Client: The target is a bacterial helix-turn-helix domain-containing protein: MHEIMNAKGGQDTSRALLSGWISRADLAQELEVTEGTLRRWTLERWGPPCIRAGRKIYYRRSAVIEWLEDQEAADLRRARRGARR

The starting minibinder is: SLADFAERTERRVVEIYARKLGRRPNEDDPDEVRRTFDSLSPAEKEEVHALDRRQLREIIARLRRSASQ

Predicted structure:
């Protein structure tokens, strides 16, 4: 399985202070959504967790990856239940 | 493109919000966005989340194609 999170270059850099963190602007670019979409997800209490650091919002990359995997797994479970009626 | 898909998804969510409010929401007002979402019925909240899940499936599919190349 090609996990979107197993490109190890993104996971192994947690030793530097901001290593493994991504700003909301950069995350939006990587996911090809807008910052507005990410902000709305947060306001709806949905989407990956984030923190405010000064004037900026940051996401921990590992948390984004975990959230994406959780959503994919949940979709699969919904599809299996739908197939069983 | 994913950017076009994201724009269309956002427009459809704004329409759901507007239907609840009786006017166009101010998308740049975080308190209004949060309050409007909280005022949605469970069915309306599911309508929003279903749109977001569809967009997320496209995002994941793209990321997996990129990782396999």
């Amino acid at each position: 399985m090609h996990e979107i999170m197993n490109a190890k270059g993104g996971q192994d850099t947690s030793r530097a202070l901001l290593s493994g963190w991504i700003s909301r602007a950069d995350l939006a670019q990587e996911l090809e959504v807008t910052e507005g979409t990410l902000r709305r997800w947060t306001l709806e209490r949905w989407g990956p967790p984030c923190i405010r650091a000064g004037r900026k919002i940051y996401y921990r990359r590992s948390a984004v990856i975990e959230w994406l995997e959780d959503q994919e797994a949940a979709d699969l479970r919904r599809a299996r239940r739908g197939a069983r009626r | 493109s994913l950017a076009d898909f994201a724009e269309r998804t956002e427009r459809r969510v704004v329409e759901i919000y507007a239907r609840k409010l009786g006017r166009r929401p101010n998308e740049d007002d975080p308190d209004e966005v949060r309050r409007t979402f909280d005022s949605l019925s469970p069915a309306e909240k599911e309508e929003v989340h279903a749109l977001d899940r569809r967009q997320l499936r496209e995002i994941i599919a793209r990321l997996r194609r990129s990782a396999s190349q």

Consultant: All structures and binding effects here come from computation, not measurement.

Client: What does Ala3→Gly/Glu10→Trp/Gln55→Thr/Ile59→Thr do?

Consultant: Binder Glu10 bonds with target Thr37 and Arg40, Ile59 rests against target Leu31 and Val33, and the other two only graze the target. Predicted binding is essentially unchanged, so the starting design remains our reference. Trp10 makes no lasting contact, but Thr59 hydrogen-bonds to target Leu31's backbone, perhaps compensating.

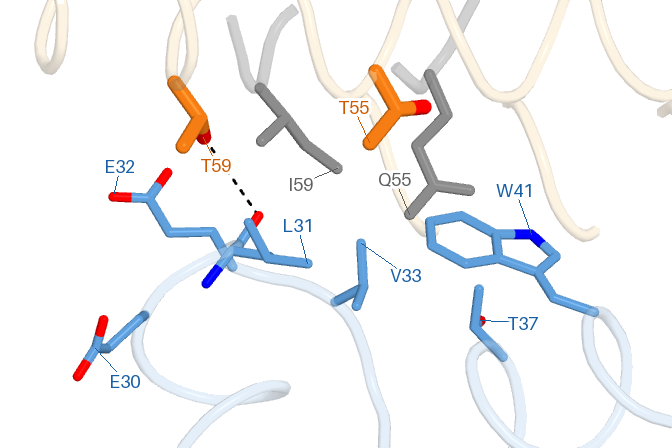
Ile59→Thr/Gln55→Thr near target Leu31 and Val33, with old side chains gray, new ones orange and target residues blue. The close-ups each come from a single predicted structure, whose polar contacts are dashed; a bond that most other predictions lack is treated as absent in the text.

Client: And Glu27→Pro/Asp52→Asn?

Consultant: Loop residue Glu27 brushes target Arg39. Asp52, in helix 3, bonds with target Arg40 and Trp41 but sits near the target's negative Glu44. This mutant ranks better and becomes the reference. Asn52 hydrogen-bonds to both target Arg40 and Glu44. A neutral amide plausibly relieves repulsion, though Pro27 may contribute.

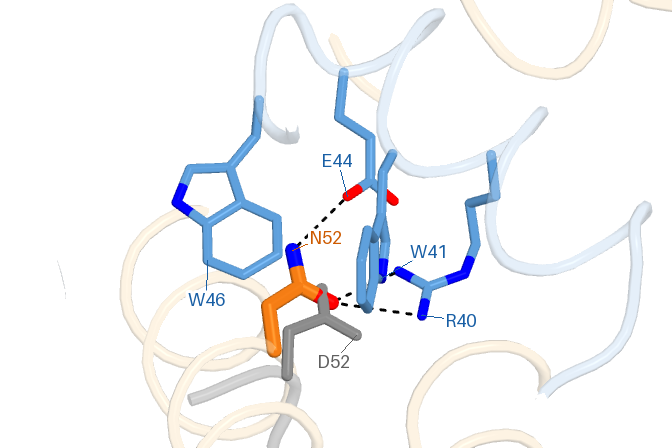
Asp52→Asn among target Arg40, Trp41, Glu44 and Trp46.

Client: What about Arg24→Pro/Val33→Ile/Phe37→Trp/Leu56→Val?

Consultant: Binder Arg24 has no stable target partner. In helix 2, binder Val33 touches target Leu43 and Phe37 touches target Glu44, while Leu56 meets target Trp46, Trp67, Leu68 and Gln71. The modelled interface improves, and all four edits join the reference. Ile33 and Trp37 keep those partners; Val56 trades target Leu68 for Trp41. The nonpolar surfaces may fit more closely, but no edit is isolated.

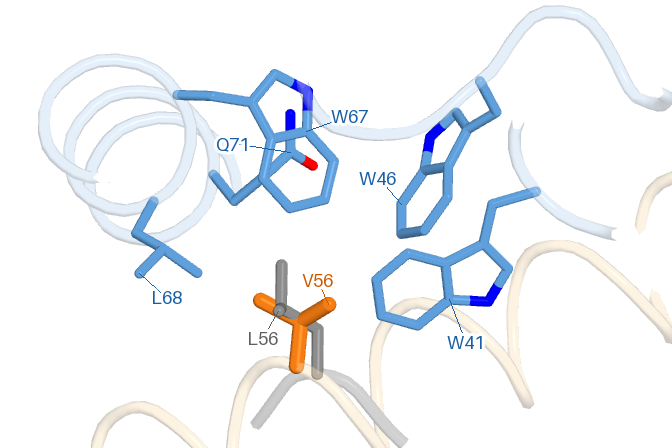
Leu56→Val beside target Trp41, Trp46 and Trp67.

Client: How does Ala6→Gly/Glu10→Gln/Pro27→Phe/Arg34→Ser fare?

Consultant: In order, the old residues contact target Val33, Thr37 and Arg40, Arg39, and Leu43. This mutant is expected to be a much weaker binder. No reliable placement emerges, so contacts cannot explain it; adding glycine and removing proline might loosen the binder.

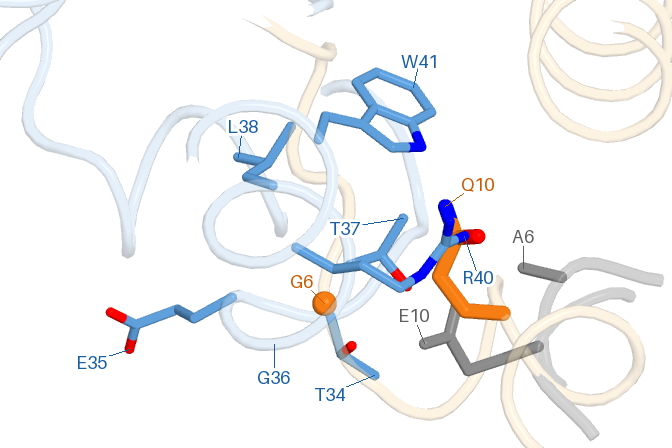
Glu10→Gln/Ala6→Gly overlaid on the reference pose, near target Thr37 and Arg40.

Client: What happens with Val13→Met/Pro30→Ile?

Consultant: Binder Val13 lies against target Arg40, and Pro30 against target Leu43. The modelled interaction gets far weaker. The binder sits differently, with neither new residue holding a contact. These sites may need compact side chains.

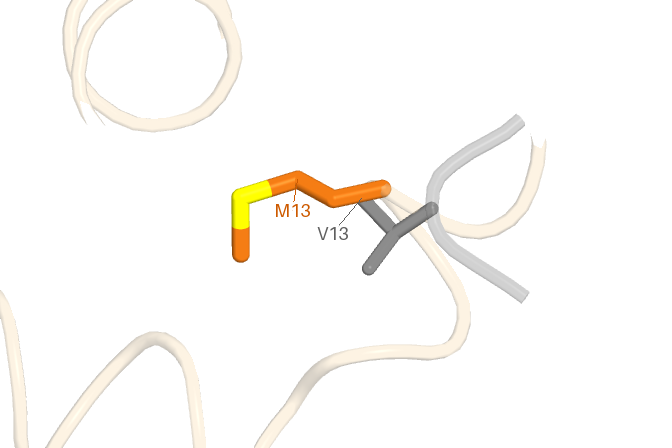
Val13→Met, with the two binders superimposed.

Client: And Asp38→Ala/Asn52→Trp?

Consultant: Binder Asp38 forms a salt bridge with target Arg45, while Asn52 links target Arg40 and Glu44. Predicted binding is greatly reduced. Ala38 loses the bridge, and Trp52 presses against target Arg40, Trp41, Glu44 and Trp46 without hydrogen bonds. Extra bulk apparently cannot replace the polar pairings.

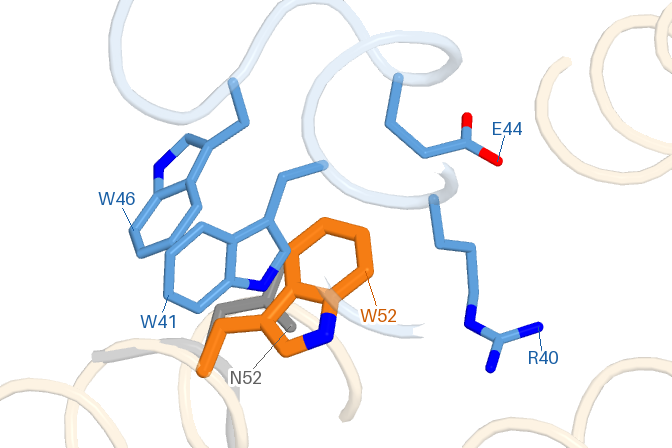
Asn52→Trp among target Arg40, Trp41, Glu44 and Trp46.

Client: What about Trp37→Phe/Asp38→Glu?

Consultant: These binder neighbours contact target Glu44 and Arg45, respectively. The mutant ranks about level, so the reference stays. Phe37 keeps the packing and Glu38 the salt bridge, suggesting that either ring and either acid can serve.

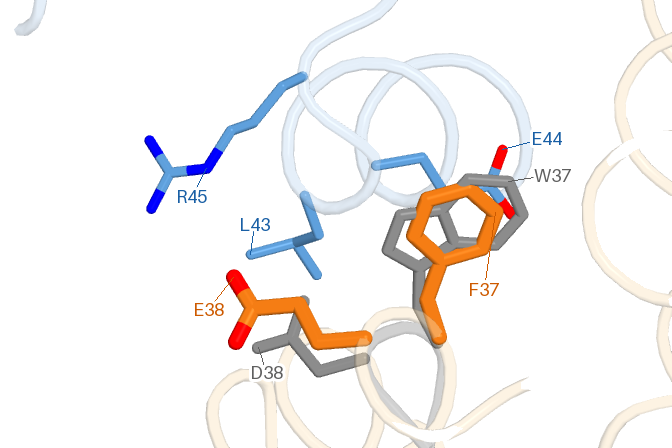
Trp37→Phe/Asp38→Glu beside target Leu43, Glu44 and Arg45.

Client: How about Arg34→Phe/His49→Phe?

Consultant: Binder Arg34 touches target Leu43 near the target's positive Arg45, and His49 skims target Trp46. The modelled interaction holds steady, and neither edit is kept. Phe34 now leans on target Arg45 and Phe49 on target Trp46. The contacts don't explain why more packing and less repulsion bring no gain.

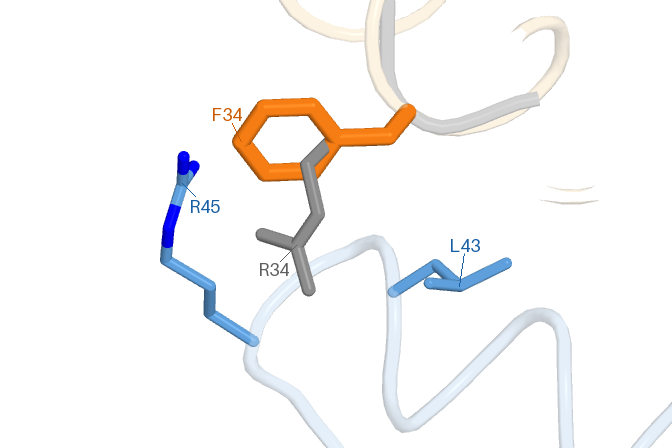
Arg34→Phe near target Leu43 and Arg45, with the binders superimposed.

Client: And Tyr17→Lys/His49→Phe?

Consultant: Tyr17, in binder helix 1, hydrogen-bonds to target Glu44, while His49 hardly reaches target Trp46. This mutant ranks far worse and has no dependable bound arrangement. Since Phe49 is tolerated alongside Phe34, suspicion falls on Lys17, whose flexible chain may substitute poorly for tyrosine despite its complementary charge.

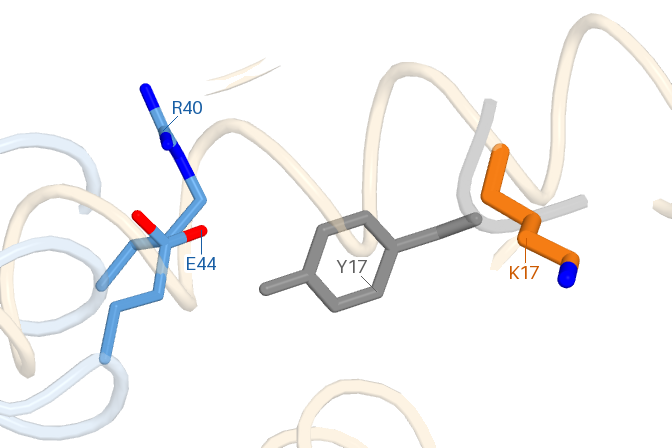
Tyr17→Lys overlaid on the reference pose, near target Arg40 and Glu44.

Client: What does Ala6→Gly/Arg62→His do?

Consultant: Binder Ala6 touches target Val33, and Arg62 pairs with target Glu32. Predicted binding is about the same, leaving the reference in place. Gly6 loses its contact, while His62 hydrogen-bonds to target Glu32, so that salt bridge seems dispensable.

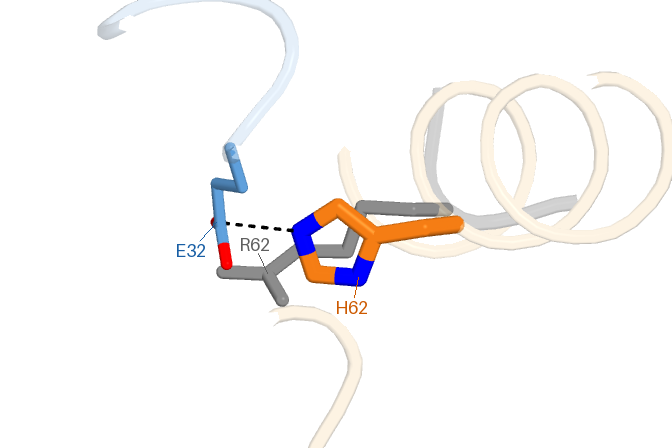
Arg62→His beside target Glu32.

Client: What about Tyr17→His/Asp38→Val?

Consultant: The old residues bond with target Glu44 and Arg45, respectively. The modelled interface deteriorates sharply. The binder shifts position, and neither replacement engages the target. Histidine is shorter than tyrosine and valine is uncharged, so two polar anchors may be failing together.

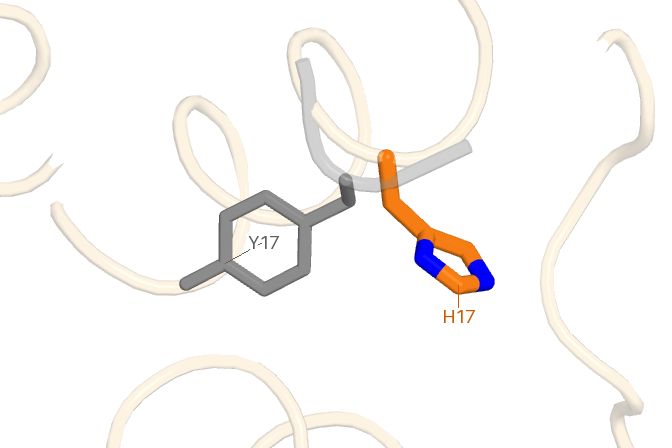
Tyr17→His, with the two binders superimposed.

Client: And Asp28→Thr/Pro30→Lys/Asn52→Leu/Arg64→Ala?

Consultant: Binder Asp28 grazes target Arg39, Pro30 meets target Leu43, Asn52 links target Arg40 and Glu44, and Arg64 pairs with target Glu72. A much weaker binder is expected. Lys30 still reaches target Leu43, but Leu52 keeps only the packing against target Trp46, and Ala64 loses the salt bridge. The missing polar bonds are a plausible cause.

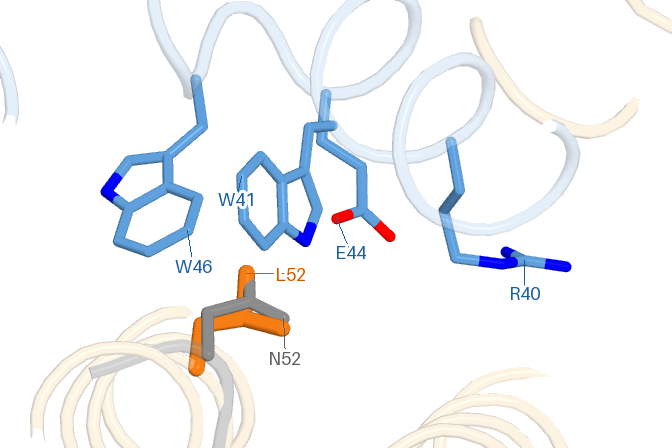
Asn52→Leu among target Arg40, Trp41, Glu44 and Trp46.

Client: How does Trp37→Tyr/Val48→Arg fare?

Consultant: Binder Trp37 rests on target Glu44, while Val48 lightly brushes target Arg40 and Glu44. The mutant ranks much worse. Yet Tyr37 retains the packing and Arg48 adds a salt bridge to target Glu44, so the contacts leave this unexplained.

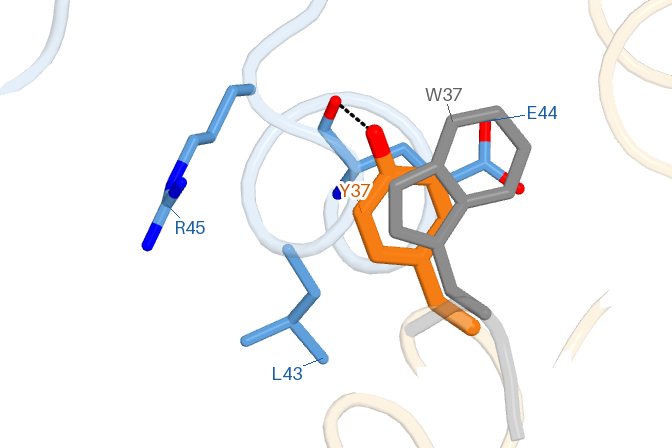
Trp37→Tyr beside target Leu43, Glu44 and Arg45.

Client: What happens with Glu10→Met/Trp37→Arg/Arg57→Gln/Arg64→Tyr?

Consultant: Binder Glu10, Arg57 and Arg64 form salt bridges with target Arg40, Asp75 and Glu72, respectively, and Trp37 covers target Glu44. Predicted binding is sharply reduced. Met10 and Arg37 still touch the target and Gln57 hydrogen-bonds to target Asp75, but those bridges vanish, probably eroding the charge match.

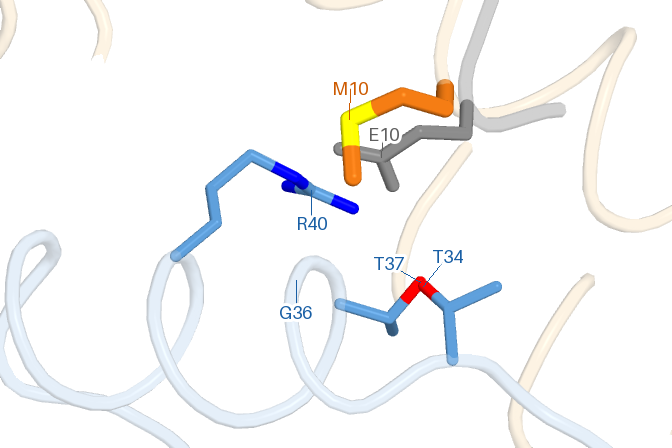
Glu10→Met near target Gly36, Thr37 and Arg40.

Client: And Leu2→Glu/Glu10→Met/Ile60→Glu/Arg64→Gln?

Consultant: Binder Leu2 touches target Glu32, Ile60 touches target Leu68 and Glu72, and Glu10 and Arg64 make the bridges just described. The modelled interaction becomes far weaker, with no trustworthy placement to inspect. Putting new acids beside target glutamates could cause repulsion.

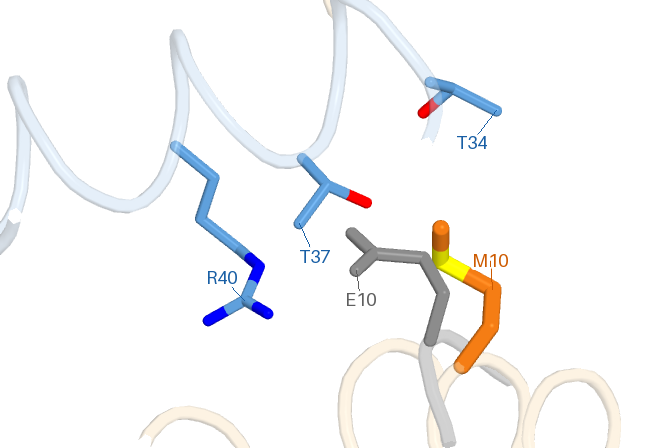
Glu10→Met overlaid on the reference pose, near target Thr37 and Arg40.

Client: What about His49→Arg/Arg62→Leu?

Consultant: Binder His49 sits at the fringe of target Trp46, and Arg62 pairs with target Glu32. The ranking is effectively unchanged, and the edits are not kept. Arg49 finds no stable partner, while Leu62 still lies against target Glu32, again suggesting that charge is optional there.

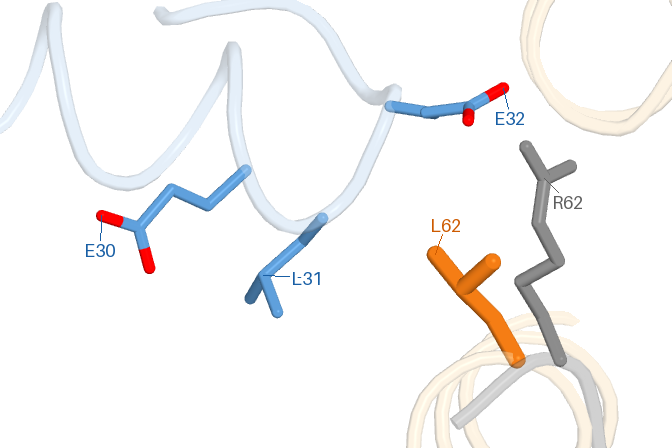
Arg62→Leu near target Glu30, Leu31 and Glu32.

Client: Which design ranks best overall?

Consultant: The one carrying Arg24→Pro/Glu27→Pro/Val33→Ile/Phe37→Trp/Asp52→Asn/Leu56→Val. Its interface is confidently modelled, and it is expected to be a stronger binder than the start: SLADFAERTERRVVEIYARKLGRPPNPDDPDEIRRTWDSLSPAEKEEVHALNRRQVREIIARLRRSASQ

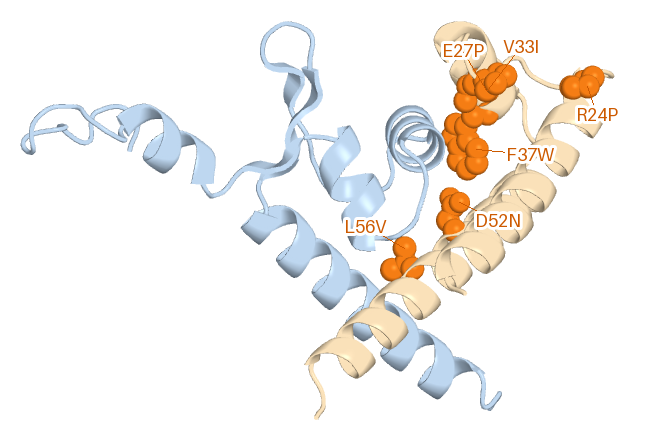
The whole final complex, with the target pale blue, the binder pale orange and side chains that differ from the start as orange spheres.

Client: What does this target want from a binder?

Consultant: The predictions favor polar partners for target Arg40, Glu44 and Arg45: on the binder, asparagine at 52, tyrosine at 17 and either acid at 38. They also favor nonpolar packing, with binder Val56 against the target's tryptophans, Ile60 against target Leu68, Pro30 and Ile33 against target Leu43, compact Val13 against target Arg40, and tryptophan or phenylalanine at 37. Binder Arg57 and Arg64 complement target Asp75 and Glu72, whereas binder positions 49 and 62 look permissive.

Because the edits come in groups, each preference is an inference. On that basis, the predictions argue against hydrophobic replacements at binder position 52, losing Tyr17 or the acid at 38, combining Tyr37 with Arg48, and placing acids beside the target's glutamates.